Mutating a nanobody against the ferric uptake regulation protein

The starting design was a nanobody modeled against the bacterial ferric uptake regulation protein. All structures and effects on binding described here were computed, and none has been tested by experiment.

Target sequence: METVEKLTKTLRSHGMKITPQRLMIFKILENNTSHPSAEDVYKKVKKIYPAVSFTTIYKTLETLKELGEVKELTIDEDRKHYDPNTNIHHHVICSACKKILDIFEDFSSHIQLPDFVNKDYTVTGFQISFYGTCKKCN

Starting nanobody: QVQLQESGGGLVQAGGSLRLSCAVSGITFSSAFMYWYRQAPGKQRELVAIIVTDDIILYADSAKGRFTISRDNTKNTVYLQMDNLKPEDTAVYYCNALDNSDSYWGQGTQVTVSS

Folding the sequences together gives this model.
Amino acid sequence: METVEKLTKTLRSHGMKITPQRLMIFKILENNTSHPSAEDVYKKVKKIYPAVSFTTIYKTLETLKELGEVKELTIDEDRKHYDPNTNIHHHVICSACKKILDIFEDFSSHIQLPDFVNKDYTVTGFQISFYGTCKKCN
Amino acid sequence: QVQLQESGGGLVQAGGSLRLSCAVSGITFSSAFMYWYRQAPGKQRELVAIIVTDDIILYADSAKGRFTISRDNTKNTVYLQMDNLKPEDTAVYYCNALDNSDSYWGQGTQVTVSS
């Protein structure tokens, strides 16, 4: 995700208004590694802007996704999570507590493409999602 | 420990001016979003102004044209210049800081505008 200053300029150039709740959402997402859901963001914004609606949160997150400023993670079957780090990387989720952690290790040397993929495609990347139970939940 | 300390409140006659200050410690001030809120007796806390940078400032309709928010990142301080004060501006004024971890509130400073 770009800085709030750059993101604000981008939104203004598209004729979009900058509102108090949008600025709050952008700040909560800036450098955020907790992979928040829309509900997580809503709870934080509501503490400082009680009039905010969940719909406003969700629409803002979907707009950021459409702009390529956040990535939607579907690793949690129950809820959408958002990742402001849009660079390709890997994740692990605890099936019990639903905590998501980033994995930045390079797995390229550990993965062999099927022959038909290697023959017929120019592969530009891959993403790995690990599923399990963390030590705290065991 | 994050600390926000408002100052500069007091009693002023209608049409007068006050300058509020909020000194901040315990966070990286230059990256924090700074807010002024106010709460009149028996009313909900309401937003007055937001400053992200000198170029990104928002005002509530009640504050536009009369109040000016500014920040000094070298002093870790946000200001609210309040001009042409009216009795309805009487409230406790709070500063709030939002960083990428959480939000933090000051204790507030009383502003009383007499007619």

Residues are numbered sequentially along each chain, not by an antibody scheme. The nanobody sat on a largely helical patch. In CDR1, the Ser31 backbone hydrogen-bonded to target Lys27, Phe33 lay against target Val4, Leu23 and Lys27, and Tyr35 met target Met24. CDR2 covered target Glu5, Thr8, Thr19, Pro20 and Leu23, while CDR3 reached target Met24, Lys27 and Ile48. From the framework, Tyr37 hydrogen-bonded to the backbone of target Ile48, and Leu47 rested on target Pro20 and Tyr49. Each variant was made from, and compared with, the best design so far, called the reference.

Asn96Asp changed a CDR3 residue that grazed target Ile48. The predicted outcome was no real change in binding, so the starting design remained the reference. Aspartate likewise only grazed Ile48. Elsewhere, binder Asn100 gained a hydrogen bond to target Lys27 and binder Val52 lost its contact with target Leu23, changes that may have offset each other.

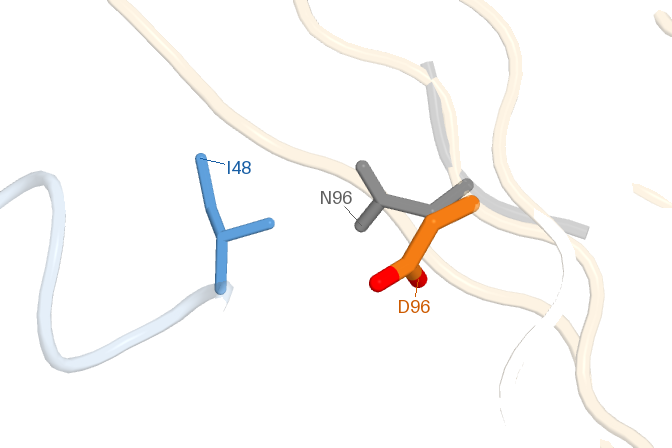
Asn96Asp beside target Ile48, with the old side chain in gray, the new one in orange and the target in blue. Throughout, dashed lines are the polar contacts of just the one model drawn; the text counts only contacts that most of the models share.

Phe33Tyr/Asn100Ser altered the ring lying on target Val4, Leu23 and Lys27, and a CDR3 residue brushing target Lys27, Ile28 and Glu30. This variant was predicted to bind better and became the reference. Tyr33 kept the ring's contacts, Ser100 stayed peripheral, and binder Val52 gained packing against target Val4. Tyrosine's hydroxyl may suit a partly polar site, but neither mutation was tried alone.

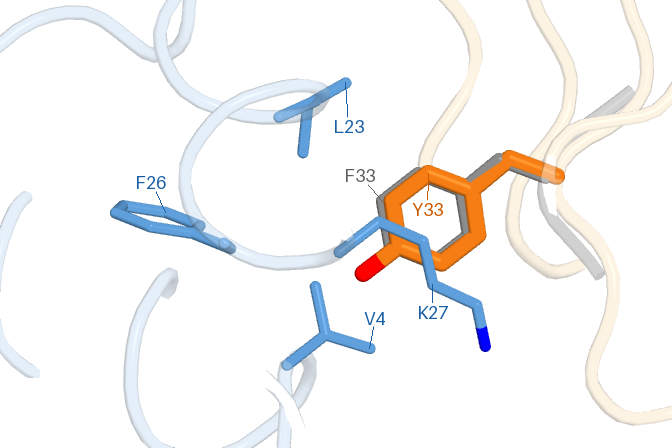
Phe33Tyr among target Val4, Leu23, Phe26 and Lys27.

Ala32Lys/Asp99Arg replaced residues in CDR1 and CDR3 that each lightly touched target Lys27. In the model, the pair appeared to impair binding severely and was dropped. No reliable pose emerged. Repulsion between the new positive charges and that lysine is a plausible cause.

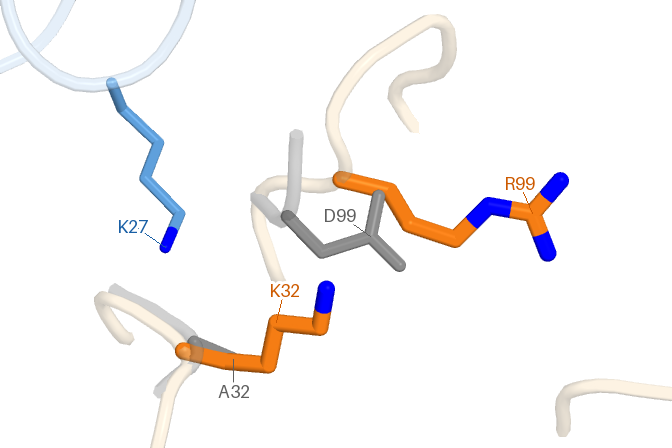
Ala32Lys/Asp99Arg laid onto the reference pose, near target Lys27.

Thr53Tyr/Ile56Tyr put two rings into CDR2, where Thr53 now only skimmed target Glu5 and Ile56 lay against target Val4, Glu5, Thr8 and Leu23. The computed outcome was a large loss of binding. The variant could not be placed with confidence, perhaps because the rings were too bulky for this surface.

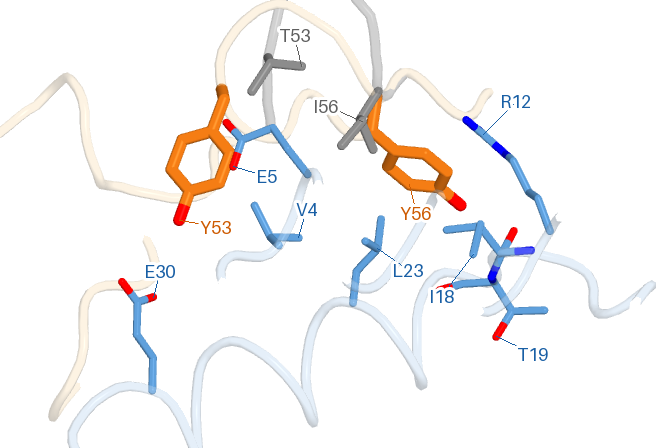
Thr53Tyr/Ile56Tyr laid onto the reference pose, with target residues including Val4, Glu5 and Leu23.

Leu58Gly removed the CDR2 side chain covering target Thr19, Pro20 and Leu23. This variant was expected to bind worse and was set aside. Glycine made no lasting contact, suggesting that leucine's nonpolar packing had helped hold the interface together.

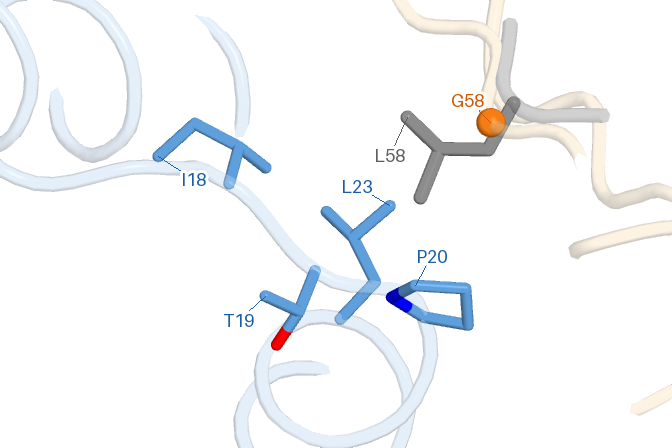
Leu58Gly beside target Ile18, Thr19, Pro20 and Leu23.

Asp99Glu/Ser100Asp changed two CDR3 residues that grazed target Lys27, with Ser100 also brushing target Glu30. The pair appeared to weaken modeled binding sharply, and the reference stood. There was no dependable pose to inspect. The added negative charge may have repelled Glu30, although the longer side chain at binder position 99 could also have mattered.

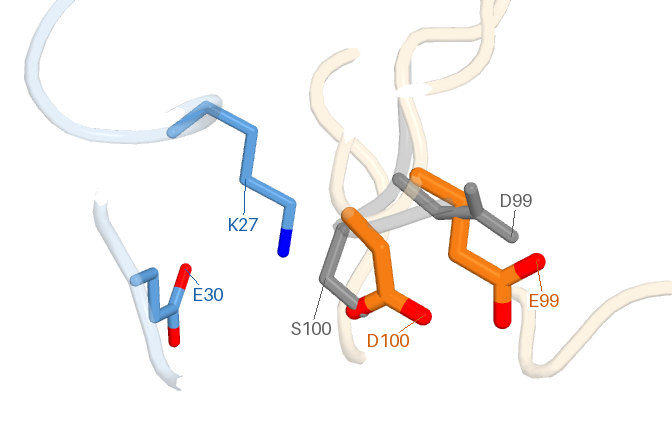
Asp99Glu/Ser100Asp near target Lys27 and Glu30.

Ser31Asp/Leu58Arg placed charges at the residue whose backbone bonded to target Lys27 and at the one covering target Thr19, Pro20 and Leu23. The predicted outcome was a steep loss of binding, and the pose was uncertain. Arginine probably fitted leucine's mostly nonpolar site poorly, but this variant could not separate the two mutations.

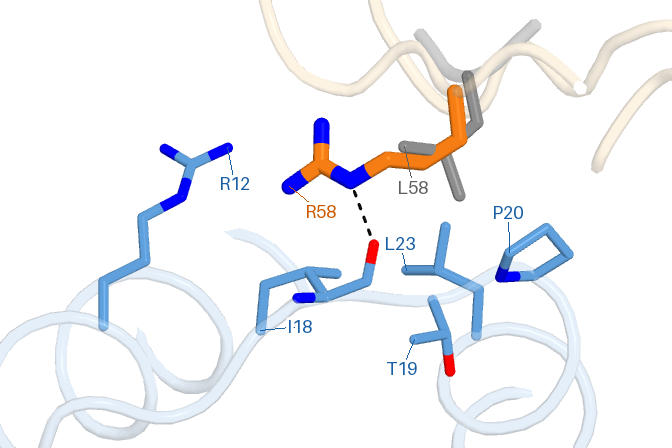
Leu58Arg with target Arg12, Ile18, Thr19, Pro20 and Leu23.

Tyr33Thr/Leu98Thr shortened the ring on target Val4, Leu23 and Lys27 and the CDR3 leucine on target Met24, Lys27 and Ile48. This variant was computed to bind far worse and was discarded. It gave no trustworthy pose. Small, polar threonines presumably could not cover the hydrophobic surface that the larger residues had buried.

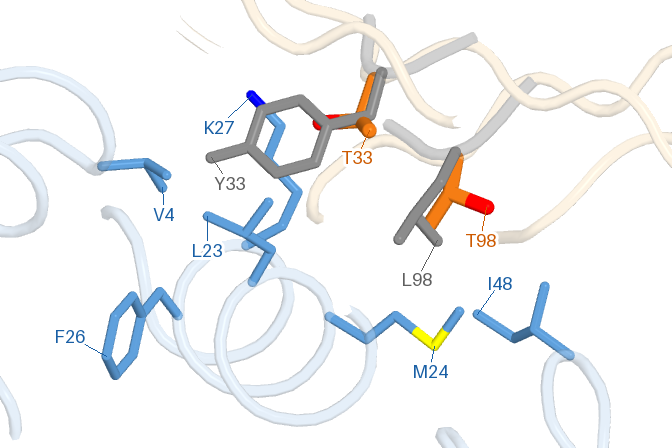
Tyr33Thr/Leu98Thr among target Val4, Leu23, Met24, Phe26, Lys27 and Ile48.

Ser101Asp changed a CDR3 residue with no persistent target contact. It appeared to impair predicted binding and was not kept. Aspartate made no persistent contact either, so the contacts did not explain the loss.

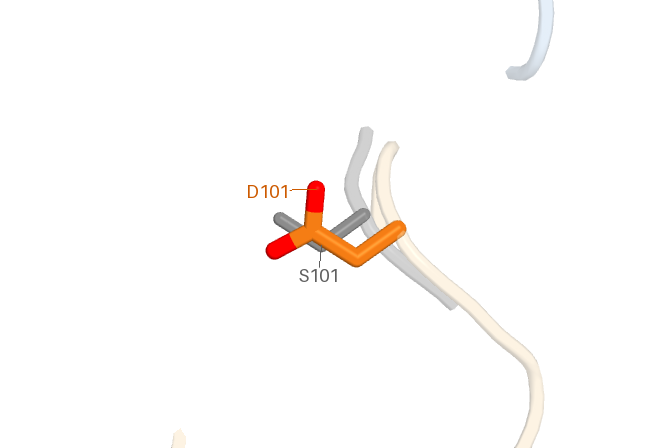
Ser101Asp, with no target residue close enough to draw.

Thr53Asp put an acid where threonine skimmed target Glu5. The modeled outcome was a loss of binding, leaving the reference unchanged. The aspartate could not be located reliably, but repulsion from the neighboring glutamate would be a reasonable explanation.

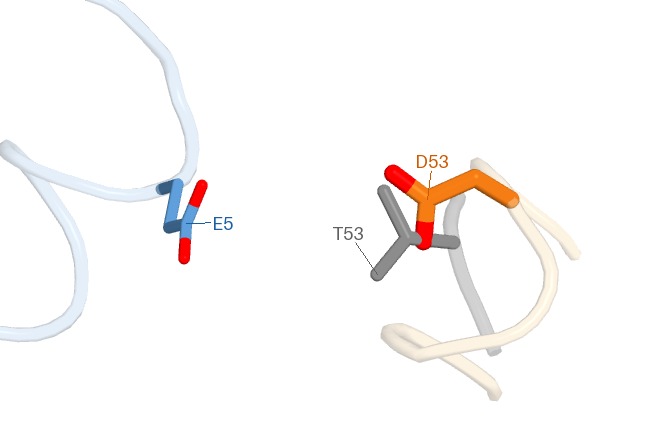
Thr53Asp beside target Glu5.

Leu58Arg, now alone, replaced the leucine on target Thr19, Pro20 and Leu23. This variant was predicted to bind worse and was dropped. The nanobody took a different pose, with Arg58 hydrogen-bonding to the backbone of target Glu66 and lying against target Glu66 and Leu67. Together with the glycine result, this suggested that the original site favored a nonpolar side chain with some bulk.

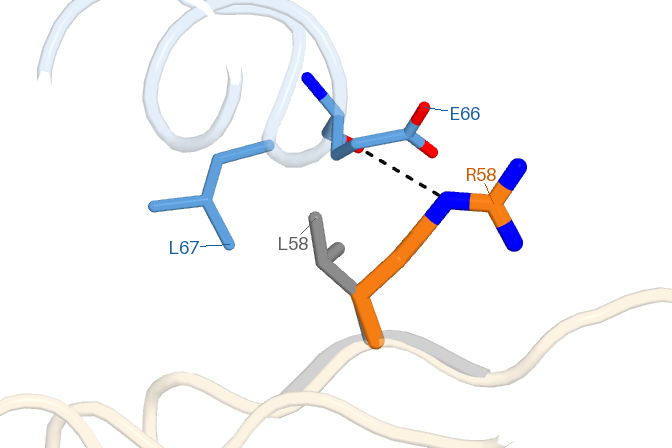
Leu58Arg near target Glu66 and Leu67, with the reference binder laid onto the variant's pose.

Ser31Asp/Ile56Arg changed the serine bonded to target Lys27 and the isoleucine on target Val4, Glu5, Thr8 and Leu23. The pair appeared to impair computed binding greatly, and no convincing pose was found. Although arginine might have paired with Glu5, losing isoleucine's hydrophobic fit may have cost more. Ser31Asp was never tried alone, so its share remained unclear.

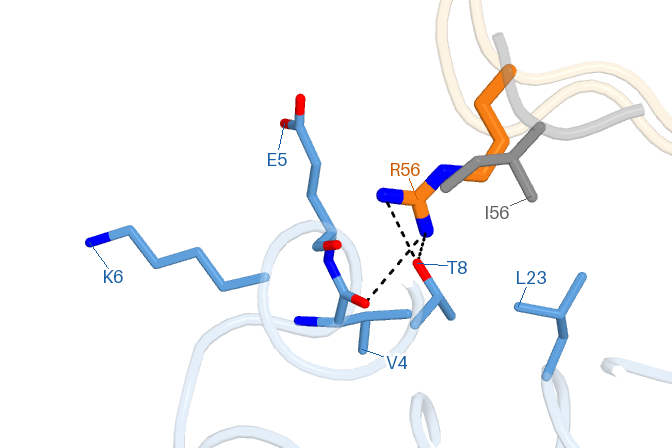
Ile56Arg among target Val4, Glu5, Lys6, Thr8 and Leu23.

Leu98Met exchanged the CDR3 leucine on target Met24, Lys27 and Ile48 for an unbranched side chain. The predicted outcome was a gain in binding, and this variant became the reference. Met98 kept those contacts and also reached target Ile28, while framework Trp105 settled against target Ile48. Methionine's length and flexibility probably let it fill more of this hydrophobic patch.

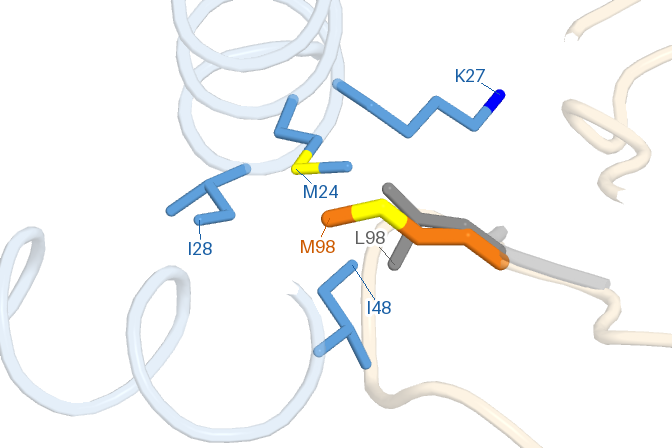
Leu98Met among target Met24, Lys27, Ile28 and Ile48.

Ser31His enlarged the CDR1 residue hydrogen-bonded to target Lys27. This variant was expected to bind about the same and was not carried forward. His31 kept the bond, likely because it came from the binder's backbone and needed no particular side-chain group.

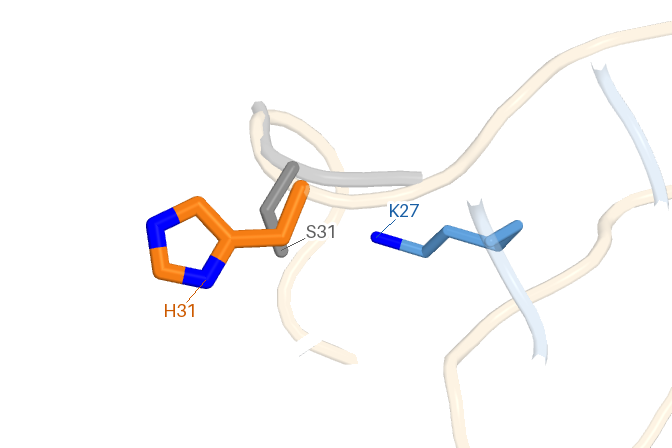
Ser31His beside target Lys27.

Tyr33Arg/Ser100Thr replaced the ring on target Val4, Leu23 and Lys27 and the serine lightly touching target Lys27, Ile28 and Glu30. In the model, the pair appeared to damage binding badly, and the reference held. The pose was unresolved. Trading an aromatic face for a positive charge beside Lys27 seemed the likelier cause, though threonine could not be excluded.

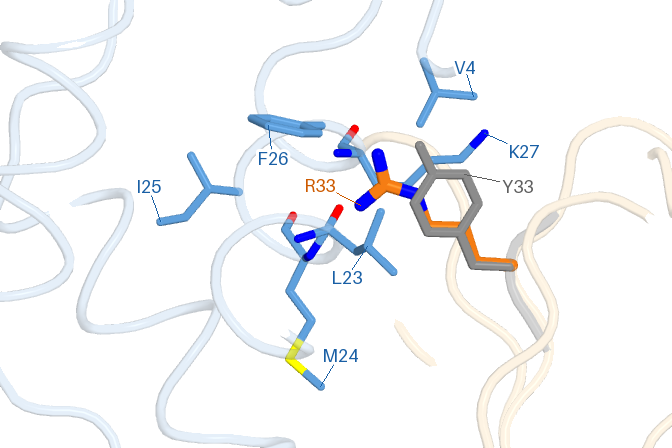
Tyr33Arg laid onto the reference pose, with target residues including Val4, Leu23 and Lys27.

Ile50Leu swapped isomers at a CDR2 position resting on target Pro20 and Leu23. The computed outcome was essentially unchanged binding, so isoleucine stayed. Leucine met the same residues, although binder Trp105 lost its contact with target Ile48. The site seemed to accept either nonpolar shape.

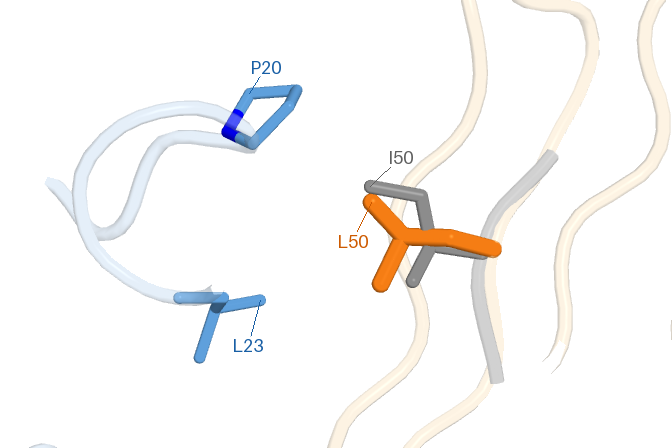
Ile50Leu beside target Pro20 and Leu23.

Asn96Leu replaced the CDR3 asparagine that grazed target Ile48. This variant was predicted to bind better and became the reference. Leu96 packed against Ile48, which asparagine and aspartate had only brushed, probably because a hydrocarbon side chain is a better partner for isoleucine than a polar one.

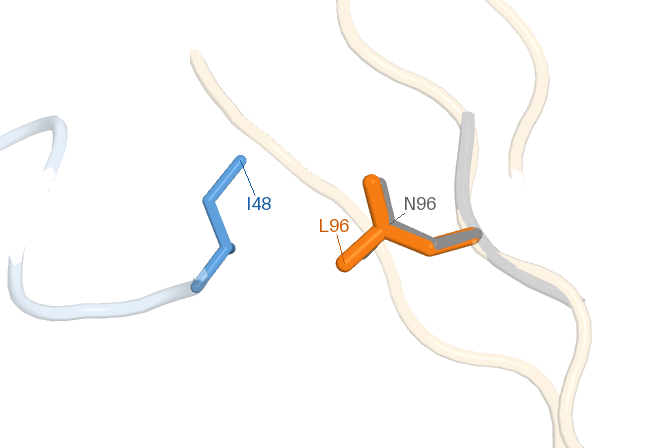
Asn96Leu beside target Ile48.

The best design overall carried Phe33Tyr/Asn96Leu/Leu98Met/Asn100Ser. It was predicted to bind far better than the starting design, with moderate confidence in its modeled interface.

Final nanobody: QVQLQESGGGLVQAGGSLRLSCAVSGITFSSAYMYWYRQAPGKQRELVAIIVTDDIILYADSAKGRFTISRDNTKNTVYLQMDNLKPEDTAVYYCLAMDSSDSYWGQGTQVTVSS

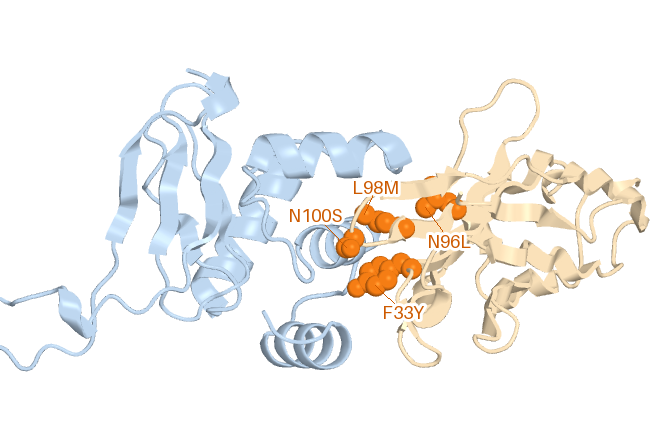
The whole final complex, with the target in pale blue, the binder in pale orange and the side chains that differ from the start as orange spheres.

The predictions favored a binder that covers the target's nonpolar surface at Val4, Pro20, Leu23, Met24, Ile28 and Ile48. In CDR3, that meant leucine at 96 against target Ile48 and a long, flexible methionine at 98 reaching target Ile28. In CDR2, it meant leucine at 58 and either isoleucine or leucine at 50. An aromatic ring at binder position 33 and isoleucine at 56 also seemed preferred, though that evidence came from paired mutations. Hydrogen bonds from binder Tyr37 and the backbone at 31 accompanied this packing, with serine or histidine tolerated at 31.

The predictions disfavored shrinking the binder's packing residues or giving them a charge, placing rings at both 53 and 56, adding a pair of positive charges beside target Lys27, and introducing acids at 53 or around 100 and 101.